Researcher: The target is an addiction module toxin of the RelE/StbE family, from Balneolales.

Target sequence: MRIVWSPTSQRKINEIVDYISKDNVNAALALVEEFEKRVQHLKKHPRSGQMVPALNDEMVRQLVVQSNYLIIYEINKDHIDILTIRHARQDKEESEIKPE

Starting nanobody, numbered sequentially along its chain: AVQLQASGGGFVQPGGSLRLSCAASGFTDDSYQMGWFRQAPGKEREFVSYIYTFADLIYYADSVKGRFTISRDNSKNTVYLQMNSLRAEDTATYYCAKKRRGSDYDNPDDYPYWGQGTQVTVSS

Predicted complex (target, then binder):
């Protein structure tokens, strides 16, 4: 099962990396390595993340990374879409996933 | 097994350009952390450039910023180093290497896999 990164998720990773790298490049690298590790684990264990409570959809799930970040993903028939990455405690977390 | 092959070295006049290639095989992952290092006679290996293909995260040594560009081929496991505005002090054997996880990007001790070197000579 392959992993597909959305444009939003790519932008979010780049923003996180840029922010952390200003102070600690190696911490930014470690975080990106952890993101990759957690996402690659989904290839064999696609349902290992928690359901996103607000969405009530068993195919849309989240992974918590380093207590600070949420990887939001969707399970499809032949691939996994990485939809976005959110900081767990920032005000922006609601603006990225809004109920309609 | 992981194998790396660096190529594209040669002789060039100051101000000239060369493009180095590092072909990688034996990797099972979709992404790579790769570094270019160089070593002049009598000197330690020094960091030149780094790419982490997962997020296109790229770093350069200060001595090469603005002159060298690291890139990759999406259709191949190949990383390139475009070297422009070459100077005599760029003369060295250039190596590509694959970094282990959880380590620094600019320390050669953190790279367990190394390619054969390719000679770059910048001389008038």
């Amino acid at each position: 099962m392959r992993i597909v990164w959305s444009p939003t998720s790519q932008r979010k990773i780049n923003e996180i990396v840029d922010y952390i790298s200003k102070d600690n490049v190696n911490a930014a690298l470690a975080l990106v390595e952890e993101f990759e590790k957690r996402v690659q684990h989904l290839k064999k264990h696609p349902r290992s993340g928690q359901m996103v409570p607000a969405l009530n959809d068993e195919m849309v799930r989240q992974l918590v990374v380093q207590s600070n970040y949420l990887i939001i993903y969707e399970i499809n028939k032949d691939h996994i879409d990485i939809l976005t990455i959110r900081h767990a405690r920032q005000d922006k977390e609601e603006s990225e996933i809004k109920p309609e | 097994a992981v194998q790396l092959q660096a190529s594209g070295g040669g002789f060039v006049q100051p101000g000239g350009s060369l493009r180095l290639s590092c072909a990688a095989s034996g990797f099972t992952d979709d992404s790579y952390q790769m570094g270019w290092f160089r070593q002049a006679p009598g000197k330690e290996r020094e960091f030149v450039s780094y790419i982490y293909t997962f997020a296109d995260l790229i770093y350069y040594a200060d001595s090469v910023k603005g002159r060298f560009t690291i890139s990759r081929d999406n259709s191949k496991n190949t990383v390139y180093l475009q070297m422009n505005s070459l100077r005599a002090e760029d003369t060295a054997t250039y190596y590509c290497a694959k970094k282990r996880r959880g380590s620094d990007y600019d320390n050669p001790d953190d790279y367990p896999y190394w390619g054969q070197g390719t000679q770059v000579t910048v001389s008038s």

Modeller: None of these binders has been made or assayed, so every structure and outcome is a prediction.

Researcher: How does the nanobody fare with Asp30→Ile + Ser103→Tyr?

Modeller: It ranks far worse, and the start remains the incumbent. Asp30 in CDR1 forms a salt bridge with the target's Lys43, which isoleucine cannot do, while Ser103 in CDR3 only grazes the target. The variant has no reliable bound structure, and neither replacement can be singled out.

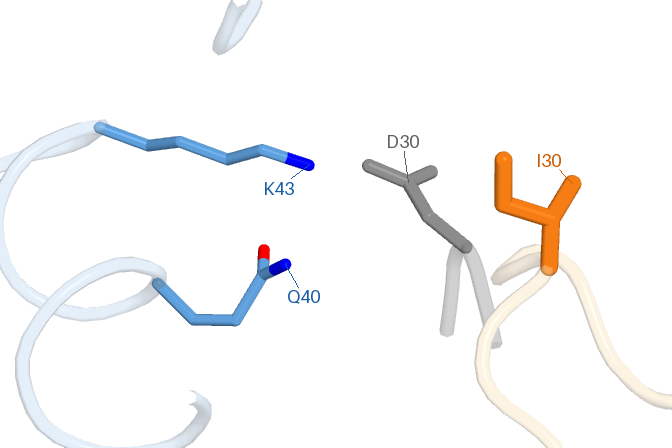
Asp30→Ile is overlaid on the earlier design's pose, with the old side chain gray, the new one orange, and target residues Gln40 and Lys43 blue. Here and below, any dashes link polar atoms that lie close in one sampled model; the text goes by what most predictions agree on, which may be fewer bonds.

Researcher: What about Tyr59→Ile in CDR2?

Modeller: That design ranks better and becomes the incumbent. Isoleucine gives up tyrosine's hydrogen bond to the target's Ser21 but still rests against Val25. The binder's Ala55 and Leu57 gain nonpolar contacts, which may outweigh that loss and the release of its Asp104 from target Asn26.

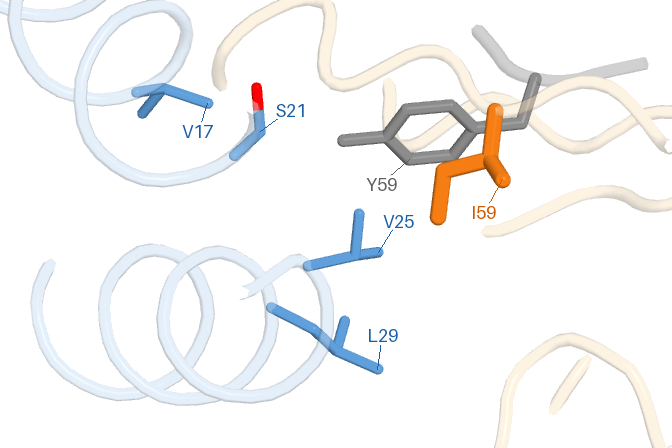
Tyr59→Ile is shown with target residues Ser21, Val25 and Leu29.

Researcher: And Tyr52→Asn, in the same loop?

Modeller: The ranking is far worse. Tyr52 lies against the target's Val32, Glu33 and Glu36, and hydrogen-bonds to Glu36. Asparagine is probably too short to cover that stretch of helix, though its placement is too uncertain to say.

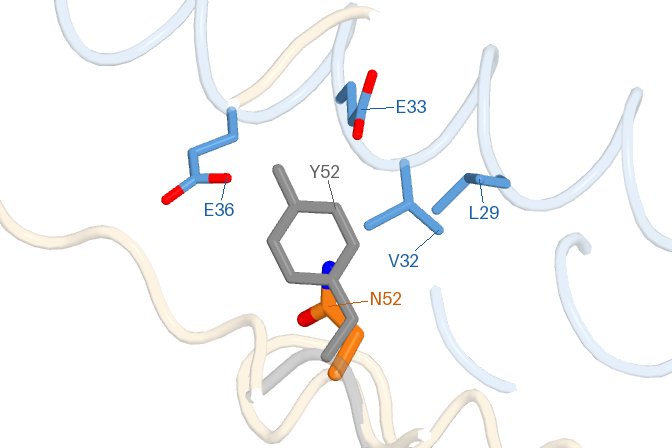
Tyr52→Asn appears beside target residues Val32, Glu33 and Glu36.

Researcher: What does Ala55→Leu do in CDR2?

Modeller: It ranks better, so Leu55 joins Ile59 in the incumbent. Alanine touches the target's Ile13 and Val32, whereas leucine meets Ile13 and Gln10. The longer nonpolar chain plausibly fills the space along that helix more fully. The binder's Asp104 also regains its hydrogen bond to target Asn26.

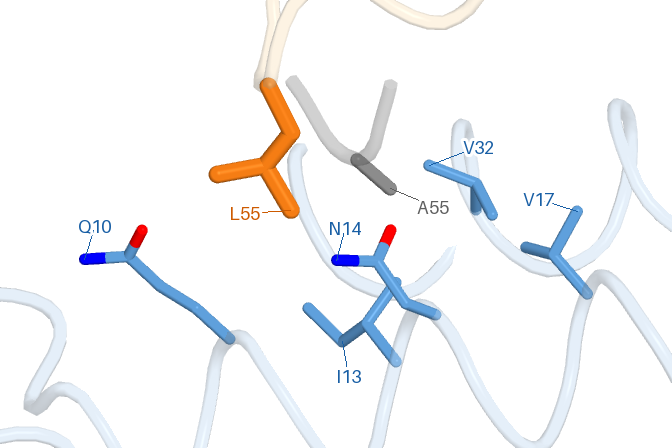
Ala55→Leu is shown with target residues Gln10, Ile13 and Val32.

Researcher: How does Leu55→Ala + Tyr105→Phe compare?

Modeller: Far worse than the incumbent. Position 55 trades the target's Gln10 for Val32 again. In CDR3, Tyr105 covers target Val25, Asn26 and Leu29, with a backbone hydrogen bond to Asn26, but phenylalanine keeps only Val25. Undoing the earlier gain probably costs something, and the missing hydroxyl may add to it.

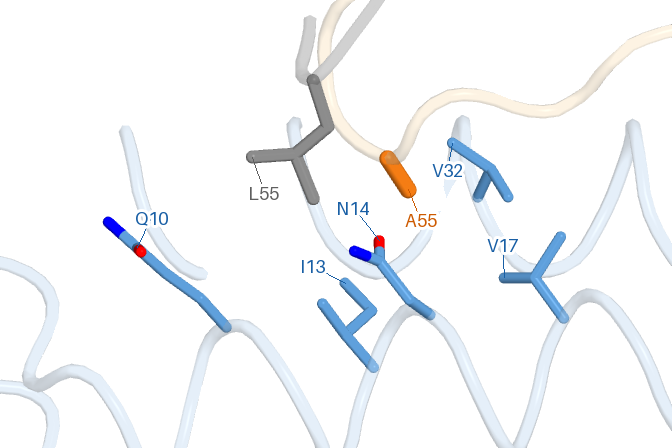
Leu55→Ala appears with target residues Gln10, Ile13 and Val32.

Researcher: And Ile59→Tyr + Ser103→Gly?

Modeller: This pair ranks better, giving an incumbent with Leu55, Tyr59 and Gly103. Ile59 by now only skims the target's Val25 and Leu29, while tyrosine sits against both. Position 103 brushes target Asn26 either way. Since isoleucine was preferred earlier, the gain could come from glycine easing the CDR3 turn or from tyrosine suiting its changed surroundings.

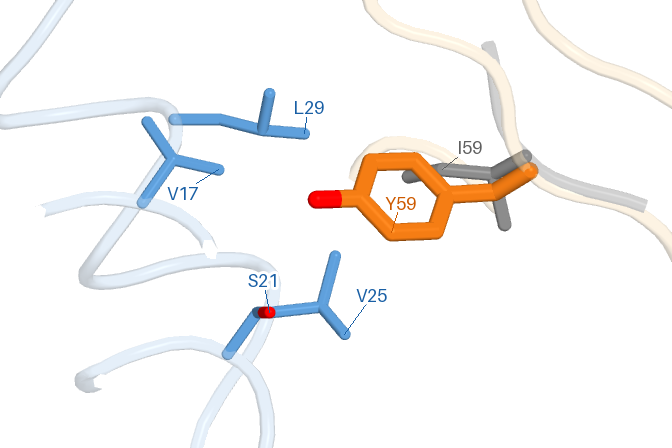
Ile59→Tyr is shown with target residues Ser21, Val25 and Leu29.

Researcher: What happens with Gly103→His?

Modeller: It ranks worse. Histidine engages the target's Asn26 no more than glycine does, and the binder's Lys99 loses its salt bridge to target Glu33. The added bulk may disturb the loop.

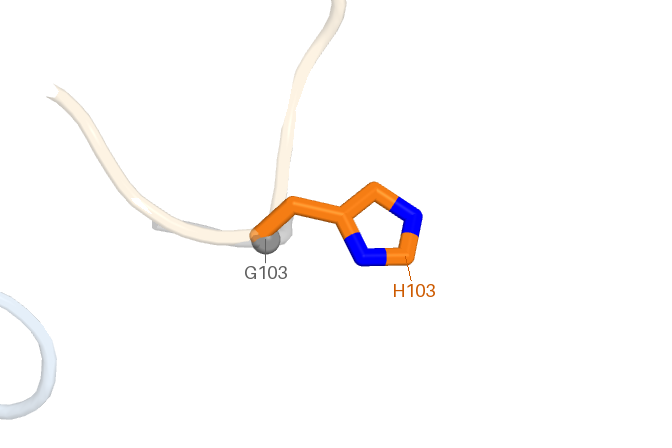
Gly103→His is shown with no target residue near enough to draw.

Researcher: How about Ser31→Tyr + Phe54→Ile?

Modeller: Together they rank worse. In CDR1, position 31 exchanges a hydrogen bond to the target's Glu36 for one to Trp5, while still leaning on Glu36. In CDR2, Ile54 retains target Trp5, Val32 and Glu36 but misses Ile13, which the phenyl ring reaches. Either change could be responsible.

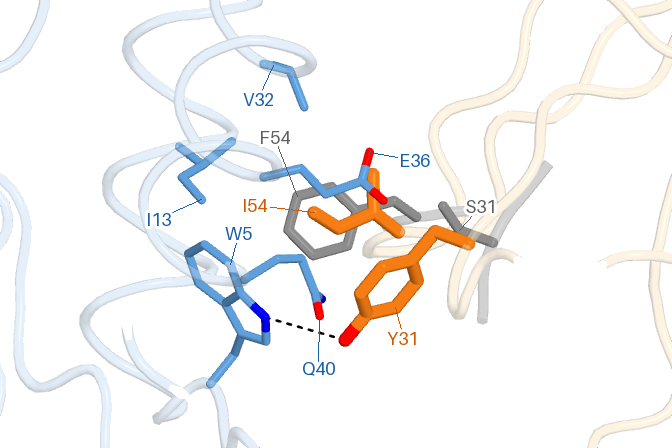
Ser31→Tyr + Phe54→Ile appears with target residues Trp5, Ile13, Val32 and Glu36.

Researcher: Where does Tyr32→Leu + Leu55→Asn land?

Modeller: It comes out far worse. The binder's position 32 has no lasting target contact before or after. Asn55 only hovers at the surface, losing leucine's fit against target Gln10 and Ile13. A polar amide probably suits this largely nonpolar patch poorly, but an effect of Leu32 on CDR1's shape cannot be excluded.

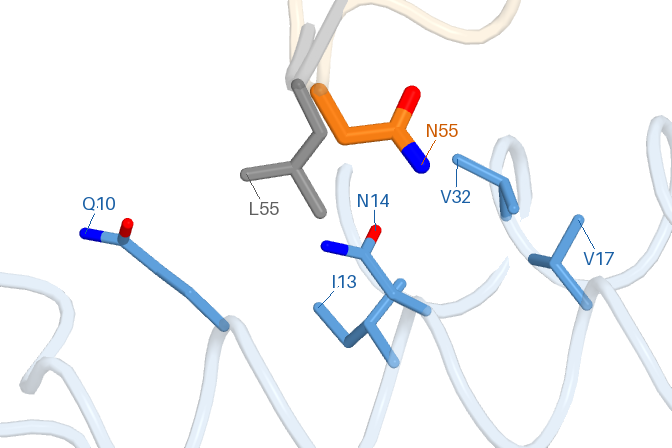
Leu55→Asn is shown with target residues Gln10, Ile13, Asn14 and Val17.

Researcher: What about Gly102→Ala + Tyr105→Asn in CDR3?

Modeller: That also ranks far worse. The backbone hydrogen bonds survive, from position 102 to the target's Glu33 and from 105 to its Asn26. Asn105, however, packs only against target Leu29, leaving Val25. Losing the ring is a plausible cause, although alanine might also strain the loop.

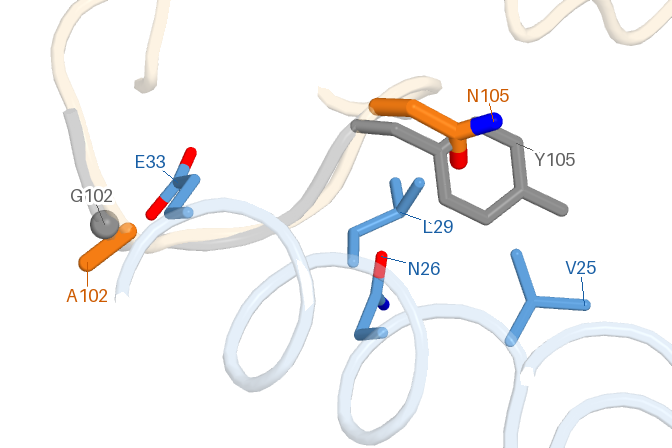
Gly102→Ala + Tyr105→Asn appears with target residues Val25, Asn26, Leu29 and Glu33.

Researcher: And Phe54→Trp?

Modeller: Tryptophan ranks far worse. It keeps all of phenylalanine's partners and adds the target's Phe35, but the binder's Leu55 loses touch with target Gln10. The contacts hardly explain so large a drop, though the bigger ring may crowd the site.

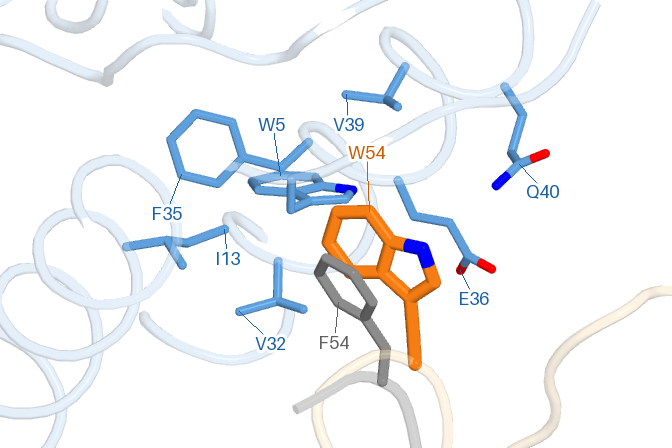
Phe54→Trp is shown among target residues Trp5, Ile13, Val32, Phe35 and Glu36.

Researcher: How does Tyr105→Leu do?

Modeller: It ranks worse. Leucine preserves the contact with the target's Val25 and the backbone hydrogen bond to Asn26, but no longer lies across Asn26 and Leu29. This single replacement suggests that being nonpolar is not enough, and that tyrosine's shape and reach matter.

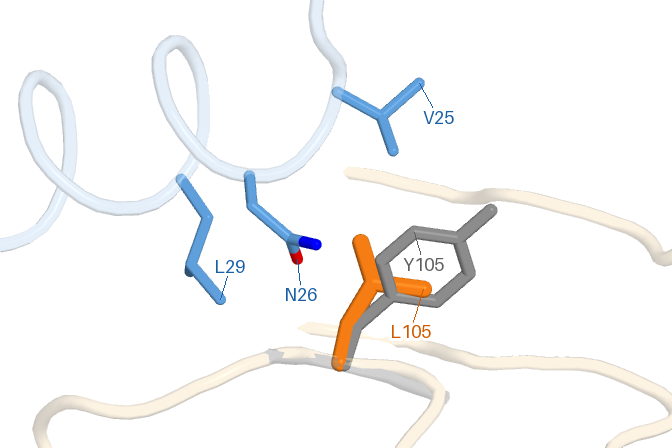
Tyr105→Leu appears beside target residues Val25, Asn26 and Leu29.

Researcher: What comes of Arg101→Lys in CDR3?

Modeller: The ranking is essentially unchanged, and the incumbent keeps arginine. Arg101 rests on the target's Glu33, while lysine only grazes Glu33 and Glu36. That packing seems dispensable, at least when a positive charge stays near these acidic residues.

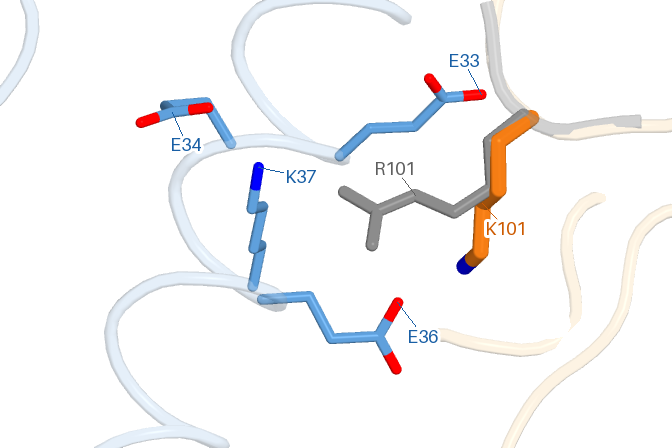
Arg101→Lys is shown with target residues Glu33, Glu34, Glu36 and Lys37.

Researcher: And Lys99→Arg, also in CDR3?

Modeller: That one ranks worse. Both side chains form a salt bridge with the target's Glu33, so the contacts leave the difference unexplained.

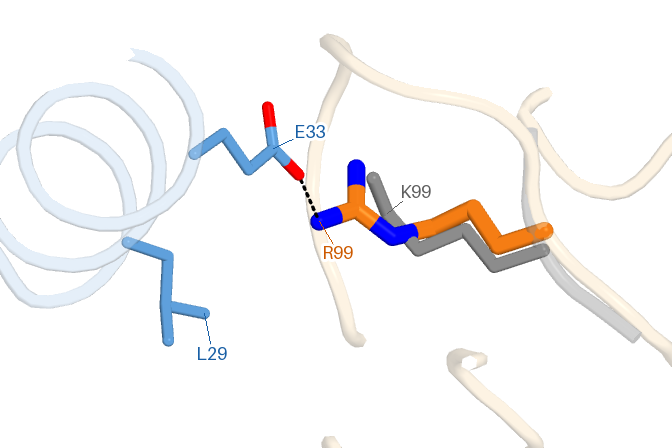
Lys99→Arg appears with target residues Leu29 and Glu33.

Researcher: What is the effect of Gln33→Arg in the binder's CDR1?

Modeller: The design ranks worse. Glutamine's hydrogen bond to the target's Glu33 gives way to packing and a salt bridge, but the binder's Lys99 loses its own bridge to that glutamate. The positive side chains appear to compete for the same partner.

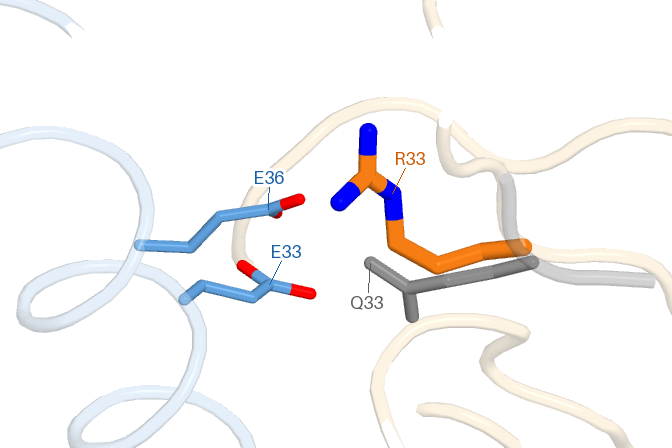
Gln33→Arg is shown with target residues Glu33 and Glu36.

Researcher: How about Tyr59→Pro?

Modeller: Proline ranks far worse. It scarcely reaches the target's Val25, whereas tyrosine covers Val25 and Leu29. Farther away, the binder's Asp30 loses its salt bridge, and its Phe54 slips off target Val32 and Glu36. Proline's constrained backbone may distort the strand and shift the whole interface.

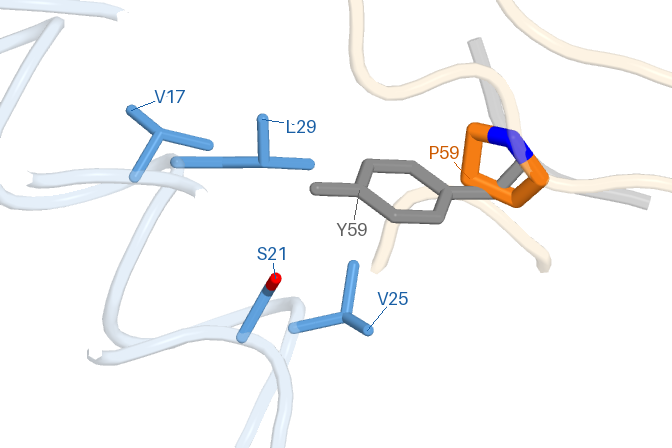
Tyr59→Pro appears with target residues Ser21, Val25 and Leu29.

Researcher: And Asp30→Ser + Leu55→Ile?

Modeller: The result is a far worse ranking. Serine loses the salt bridge to the target's Lys43, and Ile55 contacts target Ile13 and Val32 rather than Gln10 and Ile13. The lost charge and the different branching could both contribute.

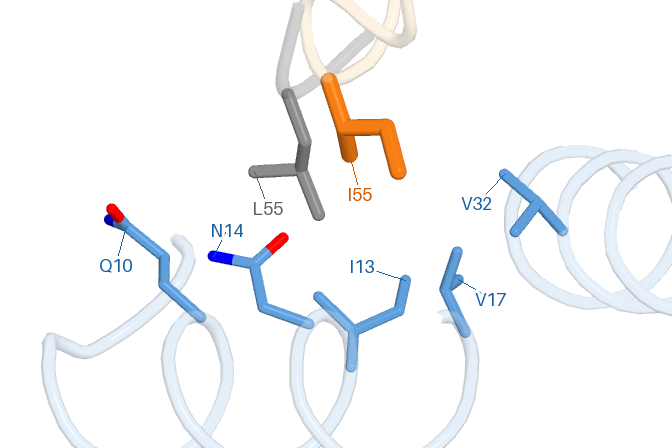
Leu55→Ile is shown with target residues Gln10, Ile13 and Val32.

Researcher: Which design is best overall?

Modeller: The incumbent, which differs from the start by Ala55→Leu + Ser103→Gly, position 59 having returned to tyrosine. It ranks far better than the start, and its interface is predicted with confidence.

Its sequence: AVQLQASGGGFVQPGGSLRLSCAASGFTDDSYQMGWFRQAPGKEREFVSYIYTFLDLIYYADSVKGRFTISRDNSKNTVYLQMNSLRAEDTATYYCAKKRRGGDYDNPDDYPYWGQGTQVTVSS

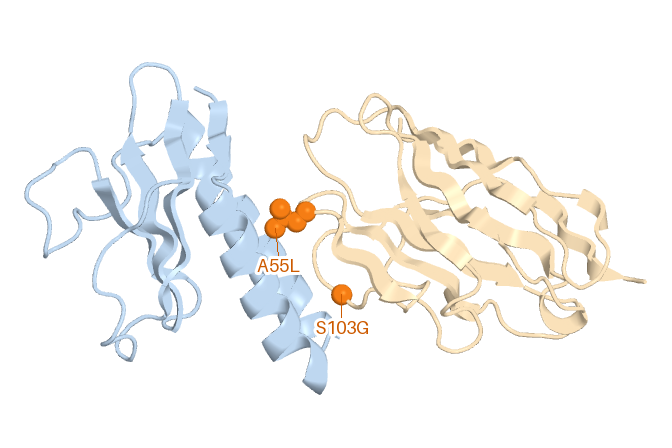
The whole complex shows the target in pale blue, the binder in pale orange, and the changed residues Leu55 and Gly103 as orange spheres.

Researcher: So what does this target want from a binder?

Modeller: The predictions favor well-fitted aromatic and nonpolar side chains over the target's Trp5, Ile13, Val25, Leu29 and Val32. The binder supplies Tyr50, Tyr52, Phe54, Leu55, Leu57 and Tyr59 from CDR2, and Tyr105 from CDR3. Single replacements support tyrosine at 52 and 105, phenylalanine at 54 and leucine at 55, while 59 can take tyrosine or isoleucine.

Around that patch, they favor matched polar partners. The binder's Lys99, Gln33 and Gly102 backbone meet target Glu33, and its Ser31 and Tyr52 meet target Glu36. Its Asp30 pairs with target Lys43, and its Asp104 with target Asn26. Position 101 accepts arginine or lysine, and 103 seems best kept small.

They disfavor asparagine at 52, tryptophan at 54, proline at 59, leucine at 105, bulk at 103, and arginine at binder positions 33 or 99. Removing Asp30 or making position 55 polar also looks costly for predicted binding, though that evidence comes only from paired replacements.